A cysteine, the only one in its chain, sits in a strand beside a largely hydrophobic helical patch. Together they form the site on the target, an Amphi-Trp domain-containing protein from Chloroflexota, and the binder is a nanobody. All structures and binding effects described here are calculated, and none is measured.

Target sequence: MSQNKEPQHKYFNLKSQDLKTQLQNLENYISIASKEKIEIWIDSDQETFLAIAPLKAVTAKLKCSILEVEKGIWRIKLSSY

Starting nanobody: QVQLQESGGGLVQAGGSLRLSCAASGRLSGVTAFGWFRQAPGTEREFVAAITRSDDSTYYADSVKGRFTISIDKAKNTVYLQMNSLKPEDTAVYYCAAQFLGRSGEFETYWGQGTQVTVSS

Structure prediction before any mutation:
């Protein structure tokens, strides 16, 4: 019997979607992260998305981090405090 | 690591204009975007506008689109919010924000102390 204290997360890949679509999806992901209190991972290739997403997350009291997972593709992680 | 000071708020009649300024100083090389937020009494702080450092792309809340313009003077490290066609509903404390990306990949938000905008009907 193993346990299980592993952090839960949901993963969304927005690569190749246009900026408008990425920002629309972001609103839904912020809602999920805030309501469900789980970590959300979002991969994006759009520089504007990467700059705007942390500011939008602030409204929902979420913190953000980022790492490059492939050349030109970054993963943003949204989590609760 | 980043200090922000807003100015330019005040009383204005509906239909009027104001320009807010936000002077930024400190470790600005880590700042990825600046934004403006606002908060009226009894409400949550809400996003108003943002501008990216990389290419000056802008993004606006629907409630201000077409009336407000965010811009930056990089030589002065000053972010502006030009507010036109003001409505009583725009009455709020306006906060400048800077999104800082630390070396470990974590974002932090730095806030100014806010400047009051009051729009009389």

Numbering runs sequentially along each chain, with no antibody scheme. At the start, the nanobody's CDR2 loop meets target helix residues including T48, A51 and I52, while its framework covers L55, K56 and V58. In CDR3, G105 and F107 form backbone hydrogen bonds with target I66 and C64. Each trial mutates the working design, the best so far.

## Trial 1: positions 34 and 99

What do F34→L in CDR1 and Q99→L in CDR3 do? Predicted affinity falls. L99 adds target A51 to the glutamine's contacts with P54 and L55, but L34 loses a faint touch on L55. Binder A33, F47 and T52 also lose contacts with A51, K56 and T48 respectively, suggesting a shifted fit.

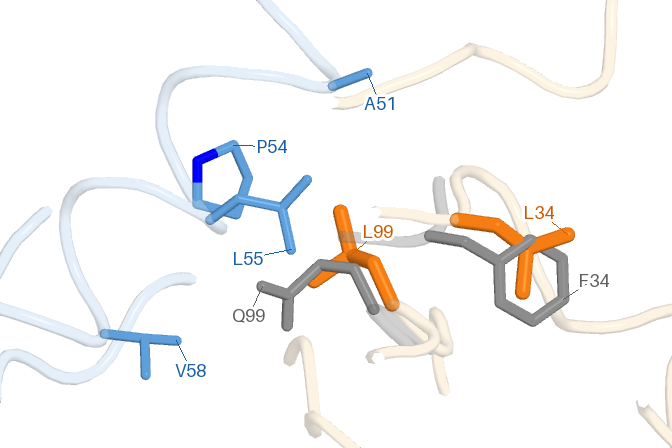
Q99→L and F34→L beside target A51, P54, L55 and V58, with old side chains gray, new ones orange and target residues blue. Here and below, any dashes link polar atoms that lie close in one sampled model; a bond that most other predictions lack is treated as absent in the text.

## Trial 2: positions 32, 99 and 105

How does T32→F in CDR1 fare with Q99→I and G105→M in CDR3? The variant scores below the working design. F32 only grazes target L50 and A51, and I99 keeps the glutamine's partners. M105 retains the backbone bond to I66 and adds packing there. Binder S57, however, loses its hydrogen bond to T48, which may offset that gain.

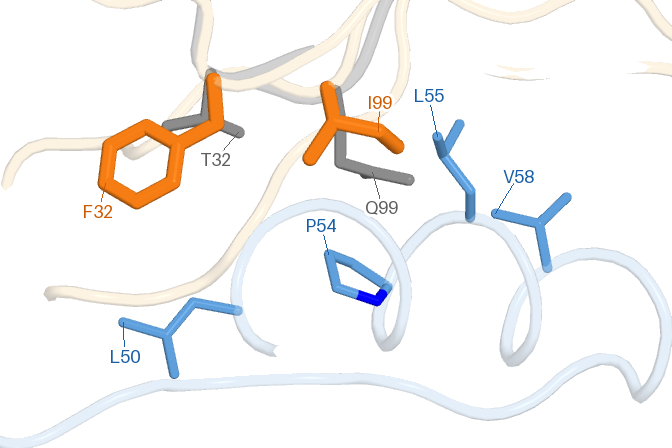
Q99→I and T32→F with target L50, P54, L55 and V58.

## Trial 3: positions 101, 108 and 109

What follows from L101→R, E108→Y and T109→A, all in CDR3? The calculation strongly disfavors them and finds no reliable binding position. L101 had rested on target I66 and T109 on V58, while E108 had no lasting contact. Putting a charge by one nonpolar residue and withdrawing from another could both be costly.

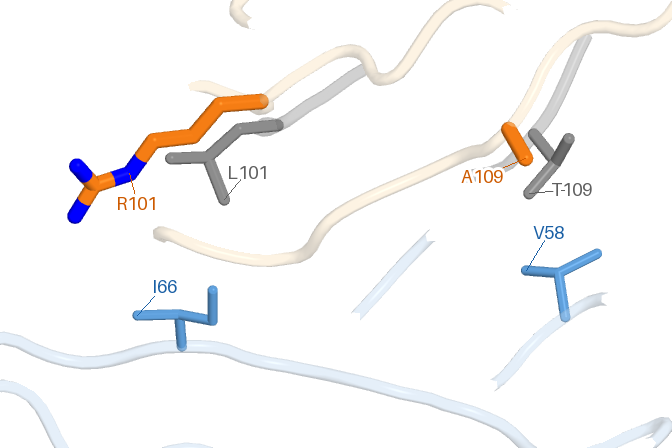
T109→A and L101→R with target V58 and I66.

## Trial 4: positions 53, 54 and 57

How does CDR2 respond to R53→W, S54→R and S57→I? Predicted affinity rises, and all three enter the working design. Where serine hardly reached target E47, R54 lies against it and forms a salt bridge. I57 gives up the hydrogen bond to T48 but still packs there, and position 53 has no steady contact before or after. The charge pair is a plausible cause, though it is not tested alone.

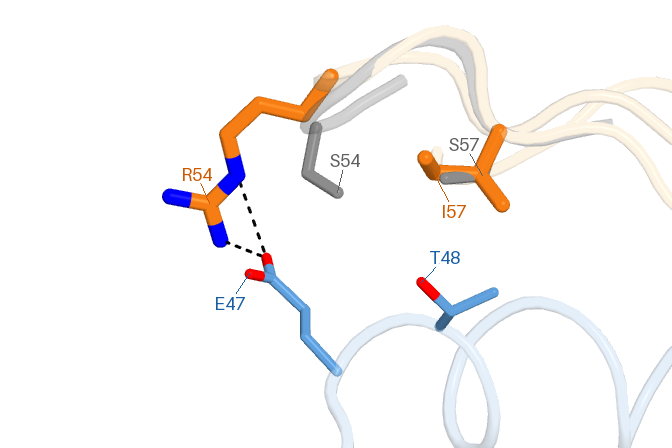
S57→I and S54→R with target E47 and T48.

## Trial 5: positions 52, 57 and 101

What happens with T52→N and I57→Y in CDR2, plus L101→M in CDR3? Predicted affinity is lower. Y57 extends from target T48 to L19, and M101 stays on I66. Binder D55 even gains a hydrogen bond to T48 and escapes the like charge of E47. But N52 keeps only A51, losing I52, so threonine's methyl group may suit this nonpolar spot better than an amide.

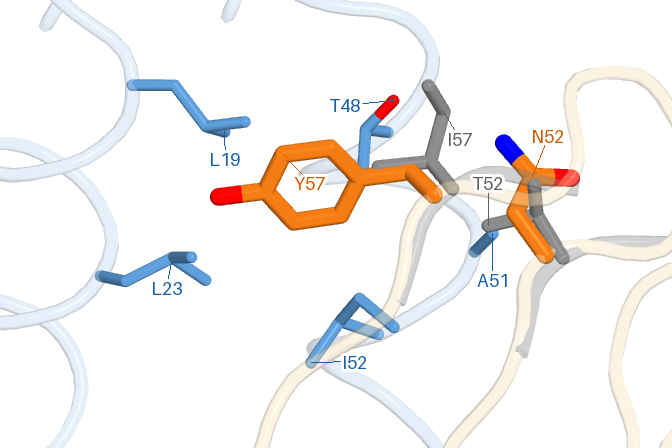
T52→N and I57→Y with target L19, L23, T48, A51 and I52.

## Trial 6: positions 59 and 106

Where do Y59→V in CDR2 and E106→D in CDR3 leave the design? The pair scores above the working design, and both are kept. Tyrosine had spanned target L23, I52 and K56, whereas valine meets only I52. D106 brushes C64 and S65 just as glutamate did. The contacts do not explain the gain.

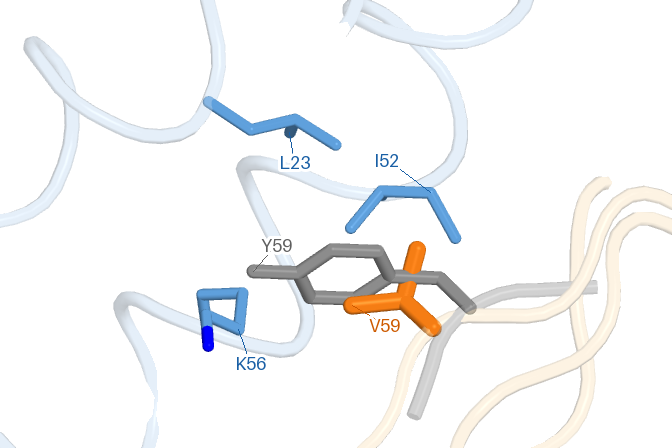
Y59→V with target L23, I52 and K56.

## Trial 7: positions 55, 59 and 99

What comes of D55→L and V59→M in CDR2 with Q99→W in CDR3? Predicted affinity falls sharply. The new leucine packs on target E47 and M59 adds K56, but W99 holds only target L55, losing P54. Binder F47 trades K56 for T59, F37 leaves target L55, and T52 leaves I52. The large tryptophan may be prying the surfaces apart.

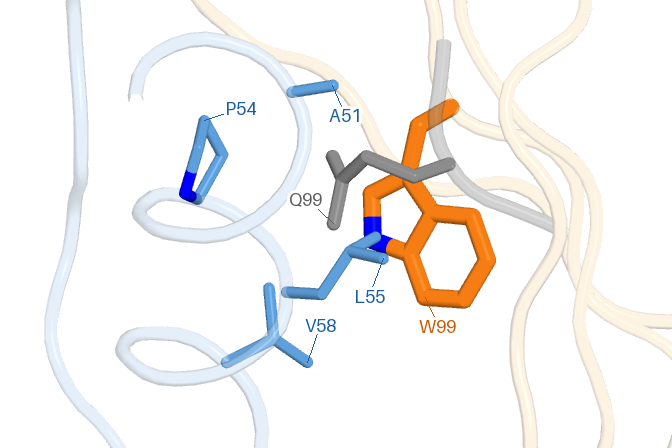
Q99→W with target A51, P54, L55 and V58.

## Trial 8: positions 35 and 54

How are G35→H in CDR1 and R54→S in CDR2 received? They score far below the working design, and the complex cannot be modelled with confidence. Serine cannot make the salt bridge to target E47, and histidine puts a ring where glycine just touched L55. The starting design docks with S54, so crowding at 35 is a reasonable suspect.

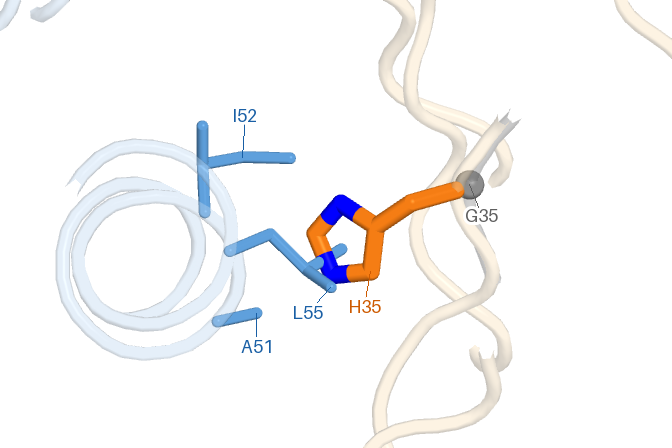
G35→H laid onto the earlier design's pose, with target A51, I52 and L55.

## Trial 9: positions 56, 99 and 102

What is the effect of D56→G in CDR2 with Q99→A and G102→L in CDR3? The calculation favors the set, which joins the working design. Alanine keeps the packing on target P54 and L55, while positions 56 and 102 have no steady contact in either form. Binder T32 gains a hydrogen bond to the backbone of A51. A smaller residue at 99 may let the helix settle closer, though the three mutations cannot be separated.

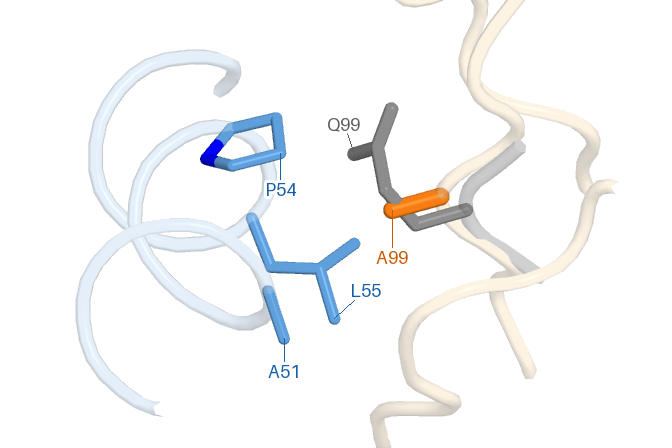
Q99→A with target A51, P54 and L55.

## Trial 10: positions 34, 35 and 106

What about F34→L and G35→L in CDR1, with D106→S in CDR3? Predicted affinity is much lower, with no dependable pose. F34 and G35 had lightly touched target L55, and D106 had skimmed C64 and S65. Leucine, like histidine before it, may need room that position 35 lacks.

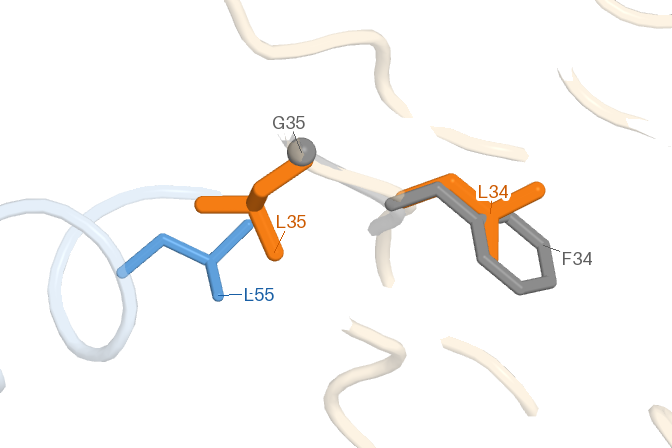
G35→L and F34→L laid onto the earlier design's pose, with target L55.

## Trial 11: positions 32, 34 and 107

How do T32→D and F34→Y in CDR1 combine with F107→L in CDR3? The variant scores far lower, and its placement is uncertain. T32 had bonded to and packed on target A51, and F34 had grazed L55. F107 had covered P54, C64 and I66, linking helix and strand. Leucine may fill that space poorly, and aspartate brings a charge beside nonpolar A51.

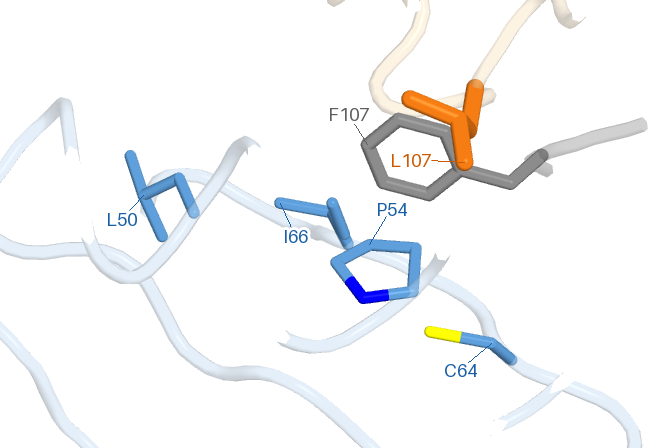
F107→L with target L50, P54, C64 and I66.

## Trial 12: positions 57, 99 and 106

What results from I57→W in CDR2 with A99→L and D106→E in CDR3? Predicted affinity falls steeply. W57 adds target L19 to T48, as tyrosine did, while binder T52 loses T48. L99 and E106 keep their predecessors' partners. Extra bulk may disturb the fit, but these modest contact changes do not account for so large a drop.

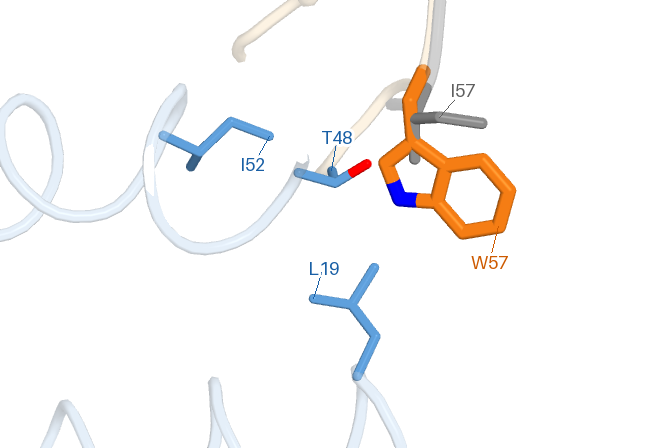
I57→W with target L19, T48 and I52.

## Trial 13: positions 50 and 106

What does the calculation make of A50→L in CDR2 and D106→N in CDR3? It heavily disfavors them and settles on no convincing complex. A50 had only brushed target L55, and D106 the strand at C64 and S65. Leucine may crowd the helix, although the lost charge at 106 could also matter.

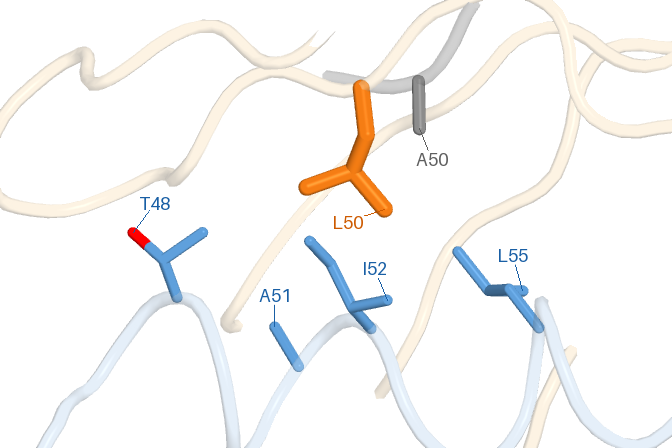
A50→L with target T48, A51, I52 and L55.

## Trial 14: positions 34, 52 and 101

How does the design take F34→V, T52→W and L101→D, one in each loop? Predicted affinity is far lower, and no trustworthy pose emerges. T52 had nestled against target T48, A51 and I52, where tryptophan probably cannot fit. Aspartate replaces a hydrophobic partner of I66 with a charge, and valine shrinks a residue near L55. Any of these could contribute.

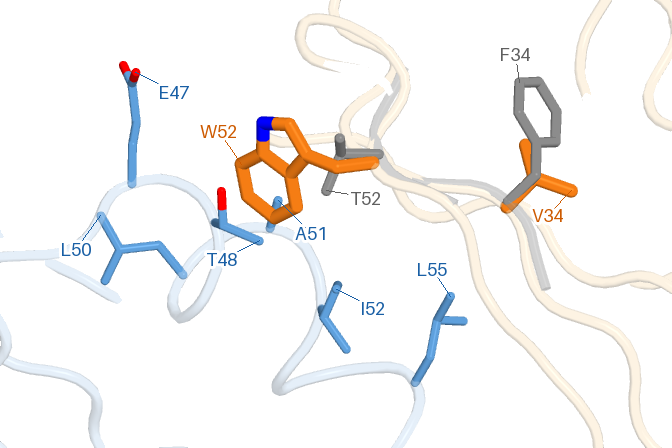
T52→W and F34→V laid onto the earlier design's pose, with target E47, T48, L50, A51, I52 and L55.

## Trial 15: positions 33 and 101

What do A33→Y in CDR1 and L101→F in CDR3 bring? The pair scores far below the working design, without a reliable docking. A33 had made glancing contact with target A51, I52 and L55, so tyrosine may collide with the helix. Phenylalanine remains hydrophobic but differs in shape from the leucine that lay on I66.

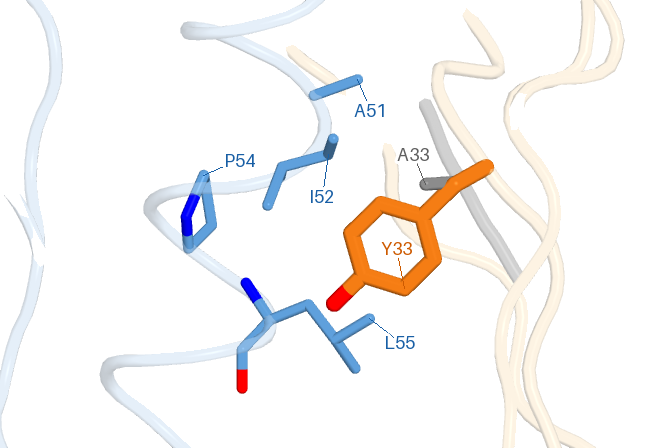
A33→Y with target A51, I52, P54 and L55.

## Trial 16: positions 50 and 99

What happens with A50→M in CDR2 and A99→M in CDR3? Predicted affinity falls a long way, and the binding position is unresolved. Both alanines had faced target L55, with A99 also on P54. Even flexible methionines may be too large here, in keeping with the other bulky replacements at these positions.

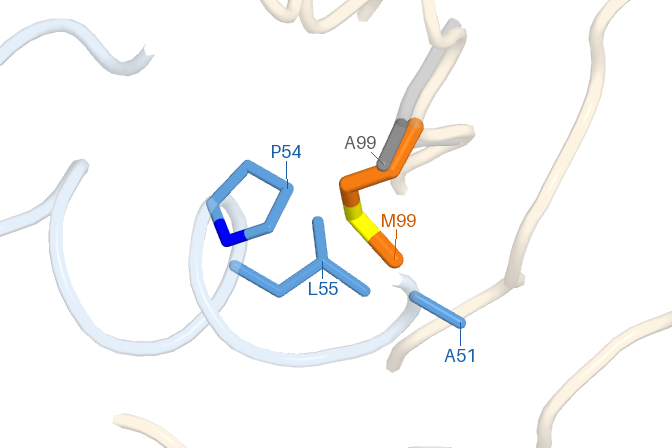
A99→M laid onto the earlier design's pose, with target A51, P54 and L55.

## What the predictions favor

The best design comes from trial 9 and carries R53→W, S54→R, D56→G, S57→I, Y59→V, Q99→A, G102→L and E106→D. It scores far above the start, with a confidently modelled interface.

Final nanobody: QVQLQESGGGLVQAGGSLRLSCAASGRLSGVTAFGWFRQAPGTEREFVAAITWRDGITVYADSVKGRFTISIDKAKNTVYLQMNSLKPEDTAVYYCAAAFLLRSGDFETYWGQGTQVTVSS

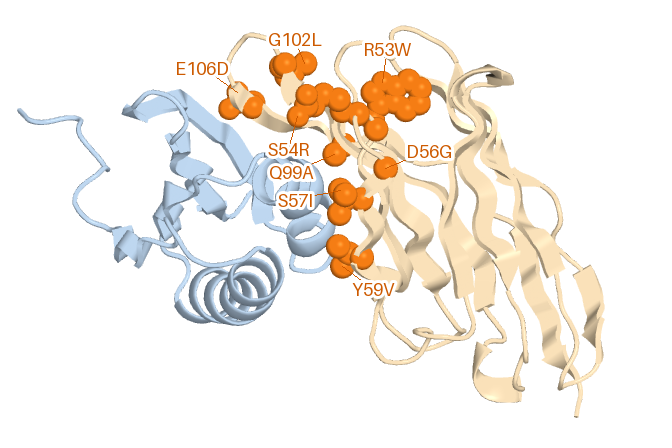
The final complex, with the target pale blue, the binder pale orange and side chains that differ from the start as orange spheres.

Since mutations always come in groups, each preference is an inference. Facing the target helix around A51 and L55, the predictions favor small binder residues: A33, G35, A50 and A99. Compact T32, T52, I57 and V59 cover T48, A51 and I52, with T32 also bonding to the backbone, and R54 supplies a positive partner for E47.

On the target strand, the favored design keeps backbone bonds from binder G105 and F107, with hydrophobic L101 on I66 and the F107 ring spanning P54, C64 and I66. Binder F37, F47, T109 and W111 cover the stretch from L55 to T59. The predictions argue against bulk at binder positions 33, 35, 50, 52 and 99, aromatic rings at 57, and charge at 101, and they do not consistently reward added contacts.